Student: What surface does this minibinder cover? Its target is a GTP-binding protein from Psychromonas.

The target sequence is MQQKISCHLIAGFLGAGKTHFIKQLTANKPINERWVILVNEVGQQSYPIDQLKAQNIAVKTVLGGCLCCTAGLPFRVALNEMIRDNKPDRIFIEPAGAGHLDNIKTLLTGQFYQPIINIAPTQCLLNTAHLNDATFSEHESYQQLIQQSDALLIYSGEGVKQAEVMAERFAKPLTILQSNKQDYRLLHAVD

The starting binder is PKYKRKNPDLNVSDEDYDAMMELLMSMERPAFRYPDQGNVDKYIDLLAAVSRAAEDLAEEYGVSYDDAAEILEFAEDDVLEELEEERKRTGLPR

Modelled complex:
Amino acid sequence: MQQKISCHLIAGFLGAGKTHFIKQLTANKPINERWVILVNEVGQQSYPIDQLKAQNIAVKTVLGGCLCCTAGLPFRVALNEMIRDNKPDRIFIEPAGAGHLDNIKTLLTGQFYQPIINIAPTQCLLNTAHLNDATFSEHESYQQLIQQSDALLIYSGEGVKQAEVMAERFAKPLTILQSNKQDYRLLHAVD
Amino acid sequence: PKYKRKNPDLNVSDEDYDAMMELLMSMERPAFRYPDQGNVDKYIDLLAAVSRAAEDLAEEYGVSYDDAAEILEFAEDDVLEELEEERKRTGLPR
């Protein structure tokens, strides 16, 4: 009897460390689970594809033009084929930006995916350098990405105080990550 | 035309629209009973096959991916309608 696939959207601006974070999650993958990672072409270059494949982790590049790709037909084809071919327990998606995030959330909560996908709270990974740069942290697109996410992540360190201010401002829960190992269970609103 | 368009503004002729719909509707469809857990693999196979066919048809007929996605969405709706009609036939009142 197959459970719904858990789908994790890991948002964040370029240079936030999304790929690094997802790679840290793979270190704690249960050996009997199968994972799919959907990324754009730039993110794919950061993943050790053959090593991950040996761990039952399939990585798929979604080619959709620029970094502002929508959840259009090529994305749907890639998603559907990766689900069919890998039968994953979990899918991790690196959205390209706020517009891509909204489109993916709408698609995955819609009638065609609701029966097979349980979308986890969308996480936005904050970066200390971005938070300390007012030209970045005050930019509308940065704030829009935070607003459209369900929860915020920050690695422990100098940026935590600024991340707490941002989380309070946007009324988002914040998780402070330790520096080396991440467990996928922290991505759920578990009771 | 054989198939009613849900979006009349699609930039495709009636003949091409009907041909695309006929191909999509002719694809093998197991006795899918959504949301039956025993049919999840068959449902996944259907989603993959329909979306791949829509992408191939978009390329073959030279229509945009957005137009092909609209056709795909309509074909998926027809599947849901067929499932609902089948429930009515099999779940008739005593």
């Amino acid at each position: 009897m197959q459970q719904k696939i858990s789908c994790h959207l890991i948002a964040g601006f370029l240079g936030a460390g999304k790929t690094h974070f997802i790679k840290q999650l793979t270190a704690n993958k249960p050996i009997n689970e199968r994972w799919v990672i959907l990324v754009n072409e730039v993110g794919q270059q950061s993943y050790p594809i053959d090593q991950l494949k040996a761990q039952n982790i399939a990585v798929k590049t979604v080619l959709g033009g620029c970094l502002c790709c929508t959840a259009g037909l090529p994305f749907r084809v890639a998603l559907n084929e990766m689900i069919r071919d890998n039968k994953p327990d979990r899918i991790f998606i690196e959205p390209a930006g706020a517009g891509h995030l909204d489109n993916i959330k709408t698609l995955l909560t819609g009638q065609f995916y609701q029966p097979i996908i349980n979308i986890a709270p969308t996480q936005c990974l904050l970066n200390t350098a971005h938070l300390n740069d007012a030209t970045f942290s005050e930019h509308e697109s940065y704030q829009q990405l935070i607003q459209q996410s369900d929860a915020l992540l920050i690695y422990s360190g100098e940026g935590v105080k600024q991340a707490e201010v941002m989380a309070e401002r946007f009324a988002k829960p914040l998780t402070i990550l330790q520096s080396n190992k991440q467990d996928y269970r922290l991505l759920h609103a578990v009771d | 035309p054989k198939y009613k368009r849900k979006n009349p503004d699609l930039n495709v002729s009636d003949e091409d629209y009907d041909a695309m719909m006929e191909l999509l509707m002719s694809m093998e469809r197991p006795a899918f009973r959504y949301p039956d857990q025993g049919n999840v693999d068959k449902y996944i196979d259907l989603l993959a096959a329909v979306s791949r066919a829509a992408e191939d048809l978009a390329e073959e007929y030279g229509v945009s991916y957005d137009d092909a996605a609209e056709i795909l969405e309509f074909a998926e709706d027809d599947v849901l309608e067929e499932l609902e009609e089948e429930r009515k036939r099999t779940g008739l009142p005593r």

Tutor: It covers a target helix running from Leu73 to Arg84, mixing hydrophobic and charged side chains, and a loop bearing Phe112. The binder's second and third helices make most of the starting contacts. All structures and binding outcomes here are computed, with none measured.

Student: In the first trial, how do the binder replacements aspartate 41 to glutamate and serine 51 to methionine alter recognition?

Tutor: Predicted recognition worsens greatly. In the binder's second helix, Asp41 grazes target Gln2 and Lys87, while Ser51 rests against target Val77 and hydrogen-bonds to Asn80. Methionine lacks serine's hydroxyl, but the variant cannot be placed reliably, so the cause is uncertain.

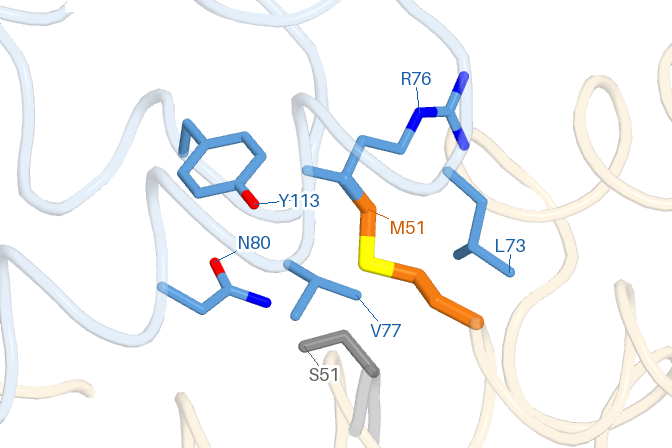
Serine 51 to methionine near target Val77 and Asn80, with the old side chain gray, the new orange and target residues blue. Dashes in these pictures mark polar contacts in a single prediction; the description keeps to bonds found in a majority of the models.

Student: Does aspartate 41 to glutamate alone make a better, worse or equivalent binder?

Tutor: A far worse one, as modelled, again without a dependable pose. Glutamate keeps the charge and adds only a methylene, and the faint original contacts do not explain the drop.

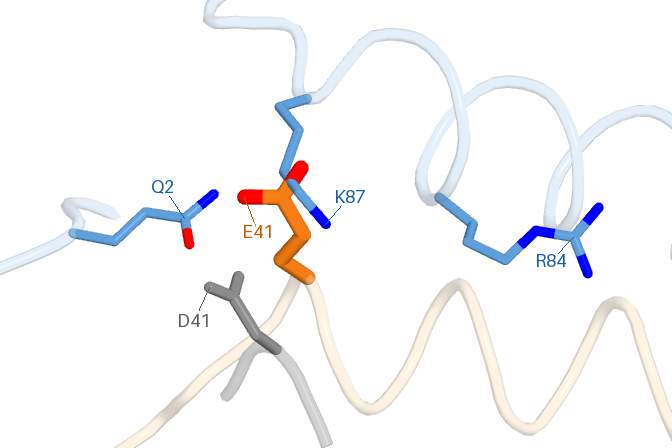
Aspartate 41 to glutamate, laid onto the earlier pose, near target Gln2, Arg84 and Lys87.

Student: Do arginine 52 to glutamate and tyrosine 65 to glutamate reduce affinity?

Tutor: Yes, predicted affinity falls. Binder Arg52 forms a salt bridge with target Glu81; glutamate puts a like charge there, although it pairs with target Arg84. In the third helix, position 65 keeps target Pro74 but loses Leu73. Repulsion, lost packing or both could be responsible.

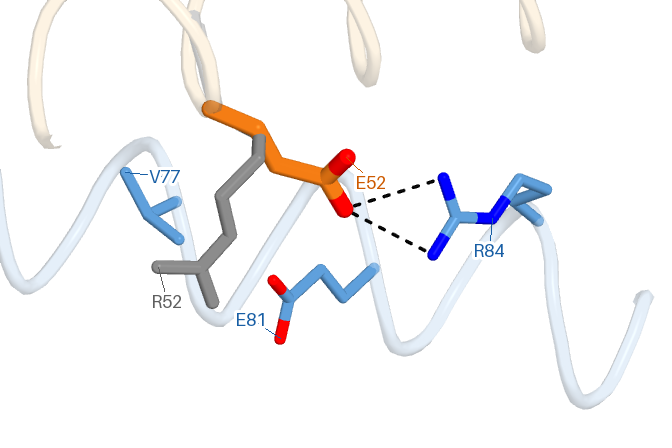
Arginine 52 to glutamate near target Val77, Glu81 and Arg84.

Student: Should I expect a boost from aspartate 41 to tyrosine, tyrosine 43 to alanine and alanine 48 to tyrosine?

Tutor: No, expect a steep decline, with no trustworthy pose. Binder Tyr43 hydrogen-bonds to the target's Phe112 backbone and touches Ile116, while binder Ala48 fits against target Asn80, Glu81 and Arg84. Losing that bond or crowding that space might hurt, but the replacements are not separated.

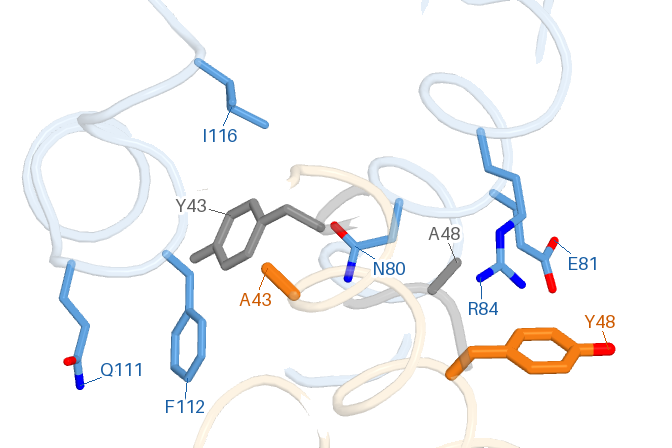
Alanine 48 to tyrosine and tyrosine 43 to alanine near target Asn80, Arg84 and Phe112.

Student: How does leucine 47 to isoleucine alter recognition?

Tutor: It worsens sharply in the prediction, so the start remains the running best. Binder Leu47 lies against target Phe112, and its backbone hydrogen-bonds to target Asn80. Isoleucine branches nearer the backbone and may fit this particular design poorly, though no reliable pose shows how.

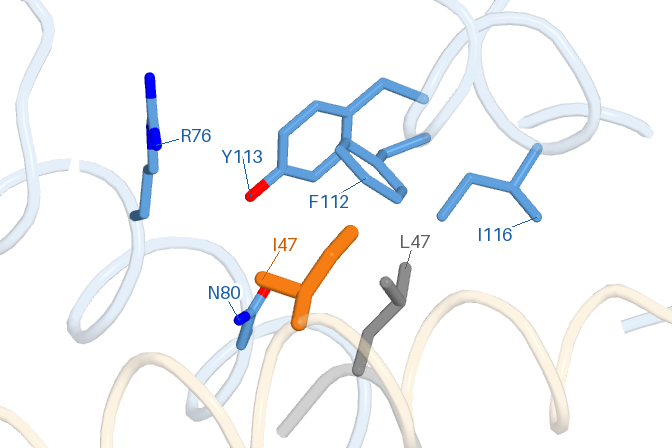
Leucine 47 to isoleucine near target Asn80, Phe112 and Tyr113.

Student: Evaluate phenylalanine 32 to methionine: better, worse or equivalent?

Tutor: Far better by prediction, and it becomes the running best. In the binder's first helix, Phe32 has no lasting target contact, whereas Met32 settles against target Phe112. Binder Tyr43 also gains target Pro115, and binder Ala69 gains target Leu73. The flexible hydrophobic chain may let the whole binder seat more closely.

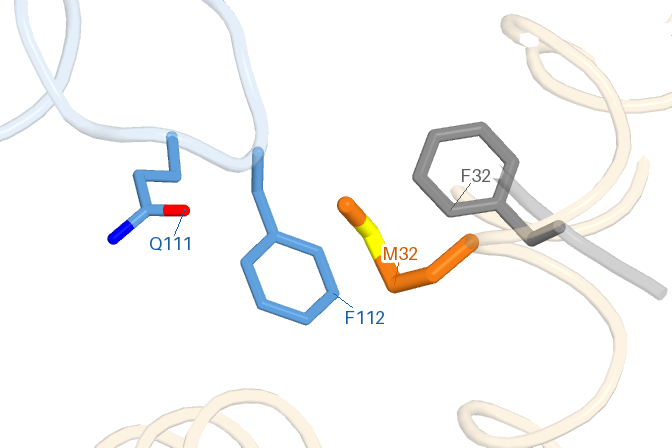
Phenylalanine 32 to methionine near target Gln111 and Phe112, with the old binder laid onto the new pose.

Student: Does leucine 80 to glutamate reduce affinity?

Tutor: No, computed affinity stays about level, and the replacement is dropped. This third-helix position trades packing against target Gln111 and Phe112 for a hydrogen bond to Gln111. That bond may offset the loss, along with contacts lost elsewhere to target Pro115 and Leu73.

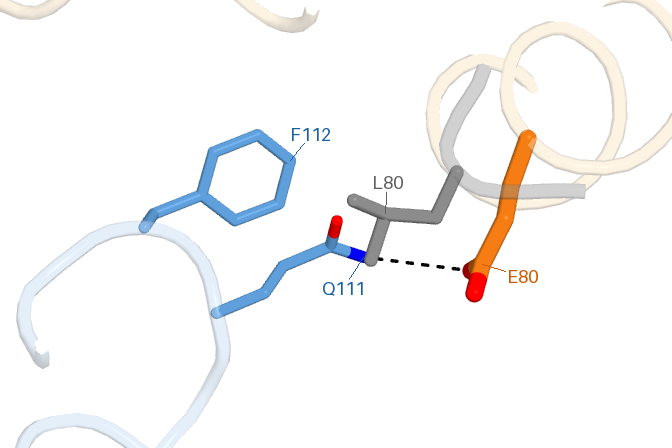
Leucine 80 to glutamate near target Gln111 and Phe112.

Student: Should serine 51 to threonine, glutamate 81 to alanine and glutamate 85 to alanine boost binding?

Tutor: No, expect a decline. Binder Thr51 keeps serine's contacts and adds target Arg76. Neither third-helix position steadily touches the target, before or after. Elsewhere the binder gains packing against target Arg84 but loses some against Pro115, Ile116 and Arg76, so the cost may be indirect.

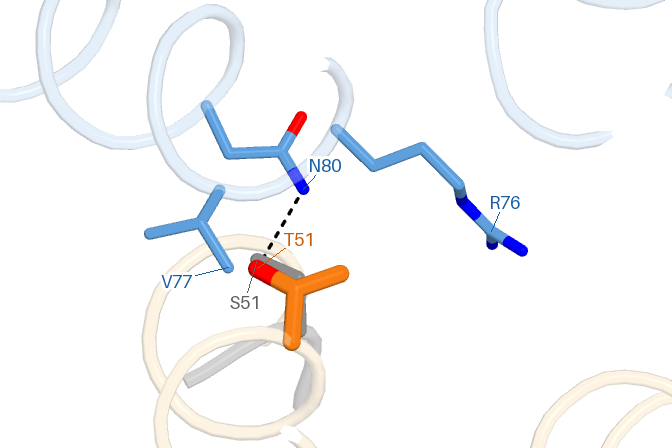
Serine 51 to threonine near target Arg76, Val77 and Asn80.

Student: How does serine 51 to threonine with alanine 69 to glycine alter recognition?

Tutor: Modelled recognition improves, and both enter the running best. Threonine again keeps the hydrogen bond to target Asn80 and reaches Arg76, plausibly through its extra methyl. Binder Gly69 only grazes target Leu73, which binder Tyr65 also releases. Since threonine appears in a losing combination too, it cannot take sole credit.

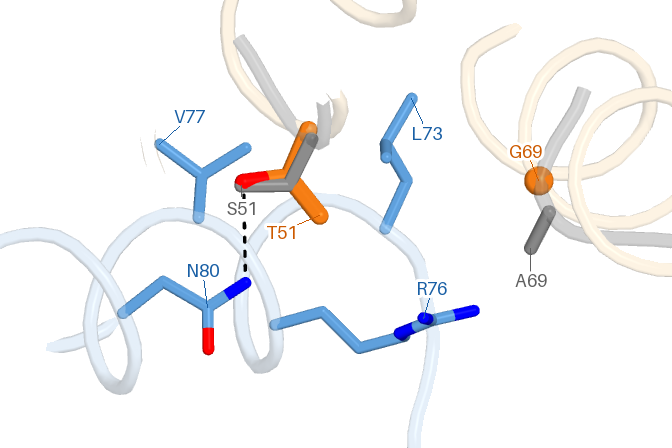
Serine 51 to threonine and alanine 69 to glycine near target Leu73, Arg76 and Asn80.

Student: How would you rate leucine 24 to asparagine, glutamate 28 to leucine and proline 35 to leucine?

Tutor: A better predicted binder, so these first-helix replacements all carry forward. Position 24 has no steady target contact, 28 loosens against target Phe112, and 35 keeps target Pro115. Binder Leu47 gains packing against target Asn80 and Tyr113, while binder Tyr43 loses Pro115. A subtle reseating may explain the gain.

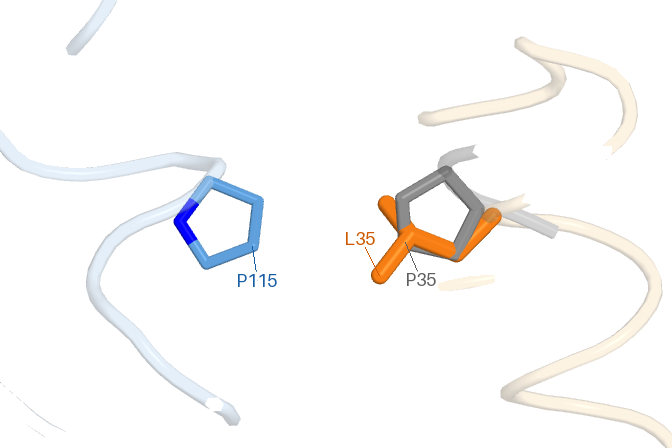
Proline 35 to leucine beside target Pro115.

Student: Do asparagine 24 to leucine, aspartate 41 to glutamate and leucine 83 to valine reduce affinity?

Tutor: No, predicted affinity is about the same, and none is kept. Binder positions 24 and 83 lack steady target contacts, and either acid at 41 now forms a salt bridge with target Lys87. Glutamate's earlier harm therefore seems to depend on the surrounding design.

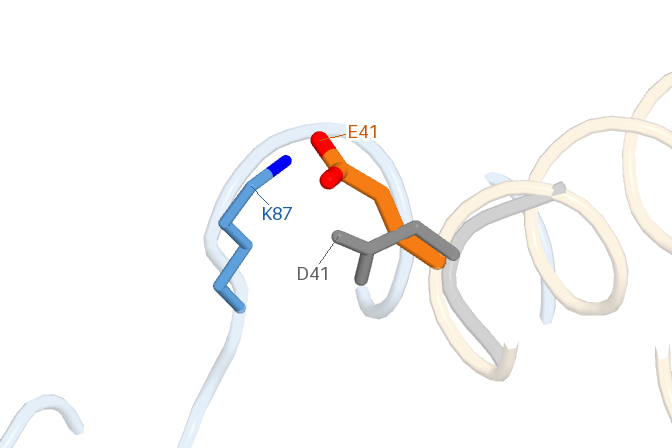
Aspartate 41 to glutamate beside target Lys87.

Student: Should I expect leucine 47 to tyrosine to boost binding?

Tutor: No, expect little change, so leucine stays. Tyrosine still meets target Asn80 and Tyr113, adds Phe112 and hydrogen-bonds to Arg76. However, the backbone bond to target Asn80, the Lys87 salt bridge and binder Ala48's contact with target Glu81 disappear, perhaps cancelling the gains.

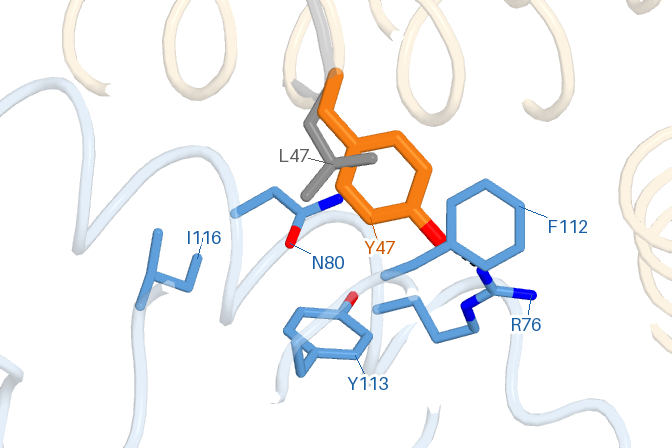
Leucine 47 to tyrosine near target Arg76, Asn80, Phe112 and Tyr113.

Student: How do valine 40 to isoleucine and tyrosine 43 to leucine alter recognition?

Tutor: Computed recognition is essentially unchanged, and neither is kept. Position 40 goes from grazing target Ile116 to resting on Pro115. Binder Leu43 loses the backbone hydrogen bond but still covers target Phe112 and Ile116. Added packing around Phe112 from other binder residues may compensate.

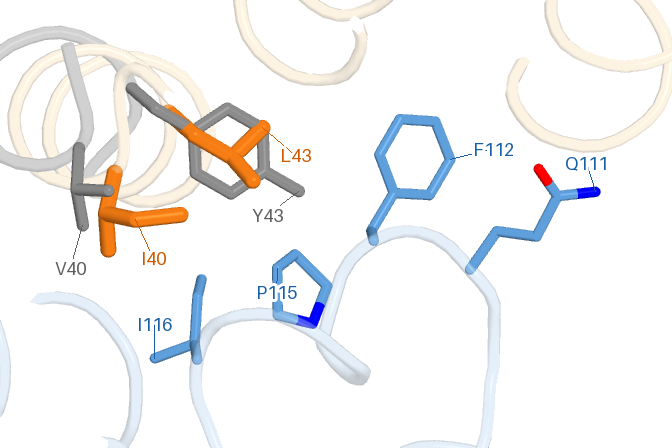
Tyrosine 43 to leucine and valine 40 to isoleucine near target Phe112, Pro115 and Ile116.

Student: Is leucine 72 to lysine better, worse or equivalent?

Tutor: Equivalent, as modelled, so the running best stands. Binder Leu72 only brushes target Leu73 and Arg76. Lysine lies against Arg76 but brings positive charges together, and those effects may balance.

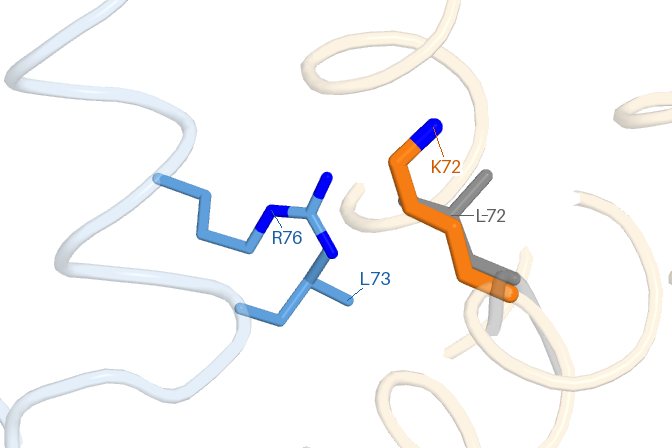
Leucine 72 to lysine near target Leu73 and Arg76.

Student: Do leucine 28 to phenylalanine, leucine 47 to isoleucine and leucine 80 to isoleucine reduce affinity?

Tutor: No, expected affinity holds roughly steady, and none carries forward. Binder Phe28 meets target Phe112 more fully, and binder Ile80 preserves leucine's contacts. Binder Ile47 keeps target Asn80 but loses Tyr113, and the bridge to target Lys87 goes. Isoleucine at 47, damaging earlier, is tolerated in this setting.

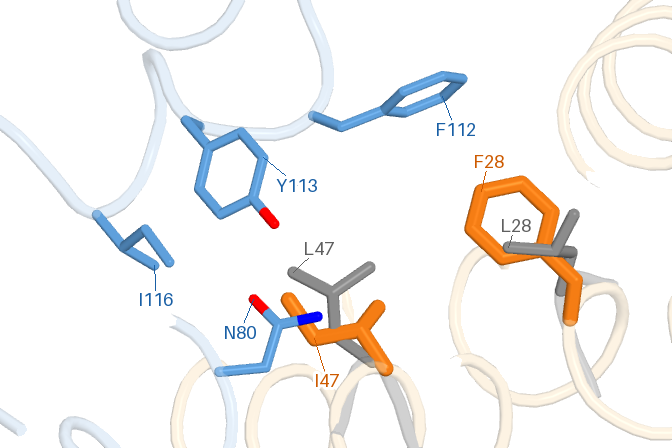
Leucine 47 to isoleucine and leucine 28 to phenylalanine near target Asn80, Phe112 and Tyr113.

Student: Is a boost likely from alanine 54 to valine?

Tutor: No, expect about the same binding, so alanine stays. Both side chains touch target Leu73 from the second helix. Binder Tyr65 regains Leu73 too, suggesting that extra packing there adds little.

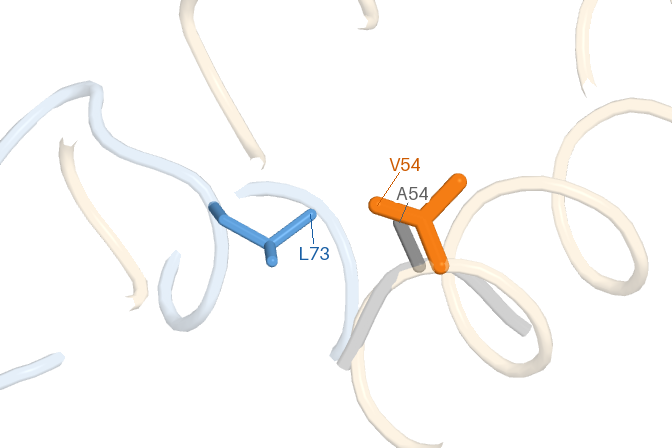
Alanine 54 to valine beside target Leu73.

Student: How do glycine 69 to isoleucine, leucine 72 to threonine and glutamate 76 to proline alter recognition?

Tutor: Predicted recognition worsens greatly. Binder Ile69 gains packing against target Gly72, Leu73 and Arg76, but binder Thr72 and Pro76 make no steady contact. Binder Glu76's salt bridge to target Arg76 and contact with Phe112 vanish, although binder Glu73 takes up a bridge. Binder Leu80 also leaves the target loop. Proline may distort the third helix, but its effect is not isolated.

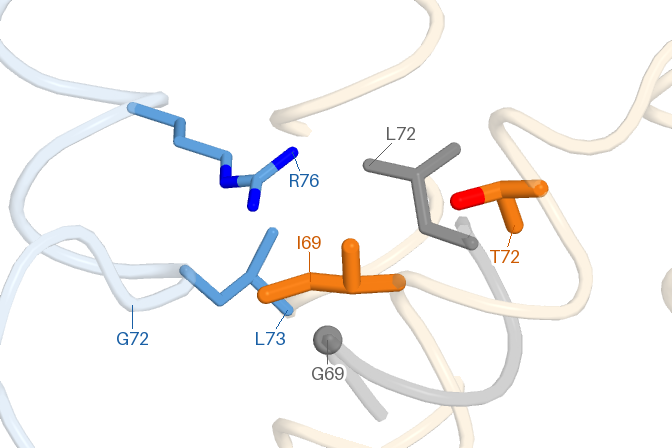
Glycine 69 to isoleucine and leucine 72 to threonine near target Gly72, Leu73 and Arg76.

Student: Which design is best overall?

Tutor: The one carrying Asn24, Leu28, Met32, Leu35, Thr51 and Gly69. It is predicted to be far better than the start, with a confidently modelled interface.

Its sequence is PKYKRKNPDLNVSDEDYDAMMELNMSMLRPAMRYLDQGNVDKYIDLLAAVTRAAEDLAEEYGVSYDDAGEILEFAEDDVLEELEEERKRTGLPR

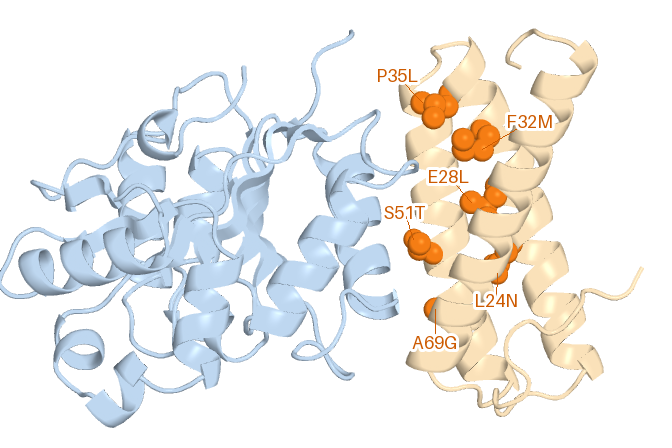
The final complex, with the target pale blue, the binder pale orange and side chains that differ from the start as orange spheres.

Student: What does this target want from a binder?

Tutor: The predictions favor hydrophobic cover around target Phe112, Pro115 and Ile116, supplied by binder Met32, Leu35, Tyr43, Ile44, Val79 and Leu80. Methionine at 32 is the clearest individual gain.

Along the target helix, they favor binder Leu47 and a small Ala48 near target Asn80, plus a hydroxyl at 51, where threonine helps in combination with Gly69. Complementary charges surround these: binder Asp41, Arg52 and Glu76 pair with target Lys87, Glu81 and Arg76, respectively.

The predictions disfavor combinations that put acids at binder positions 52 and 65, enlarge 48 while shrinking 43, or place proline at 76. Extra contacts do not guarantee a gain, and even conservative replacements at 41 and 47 need judging within the design that carries them.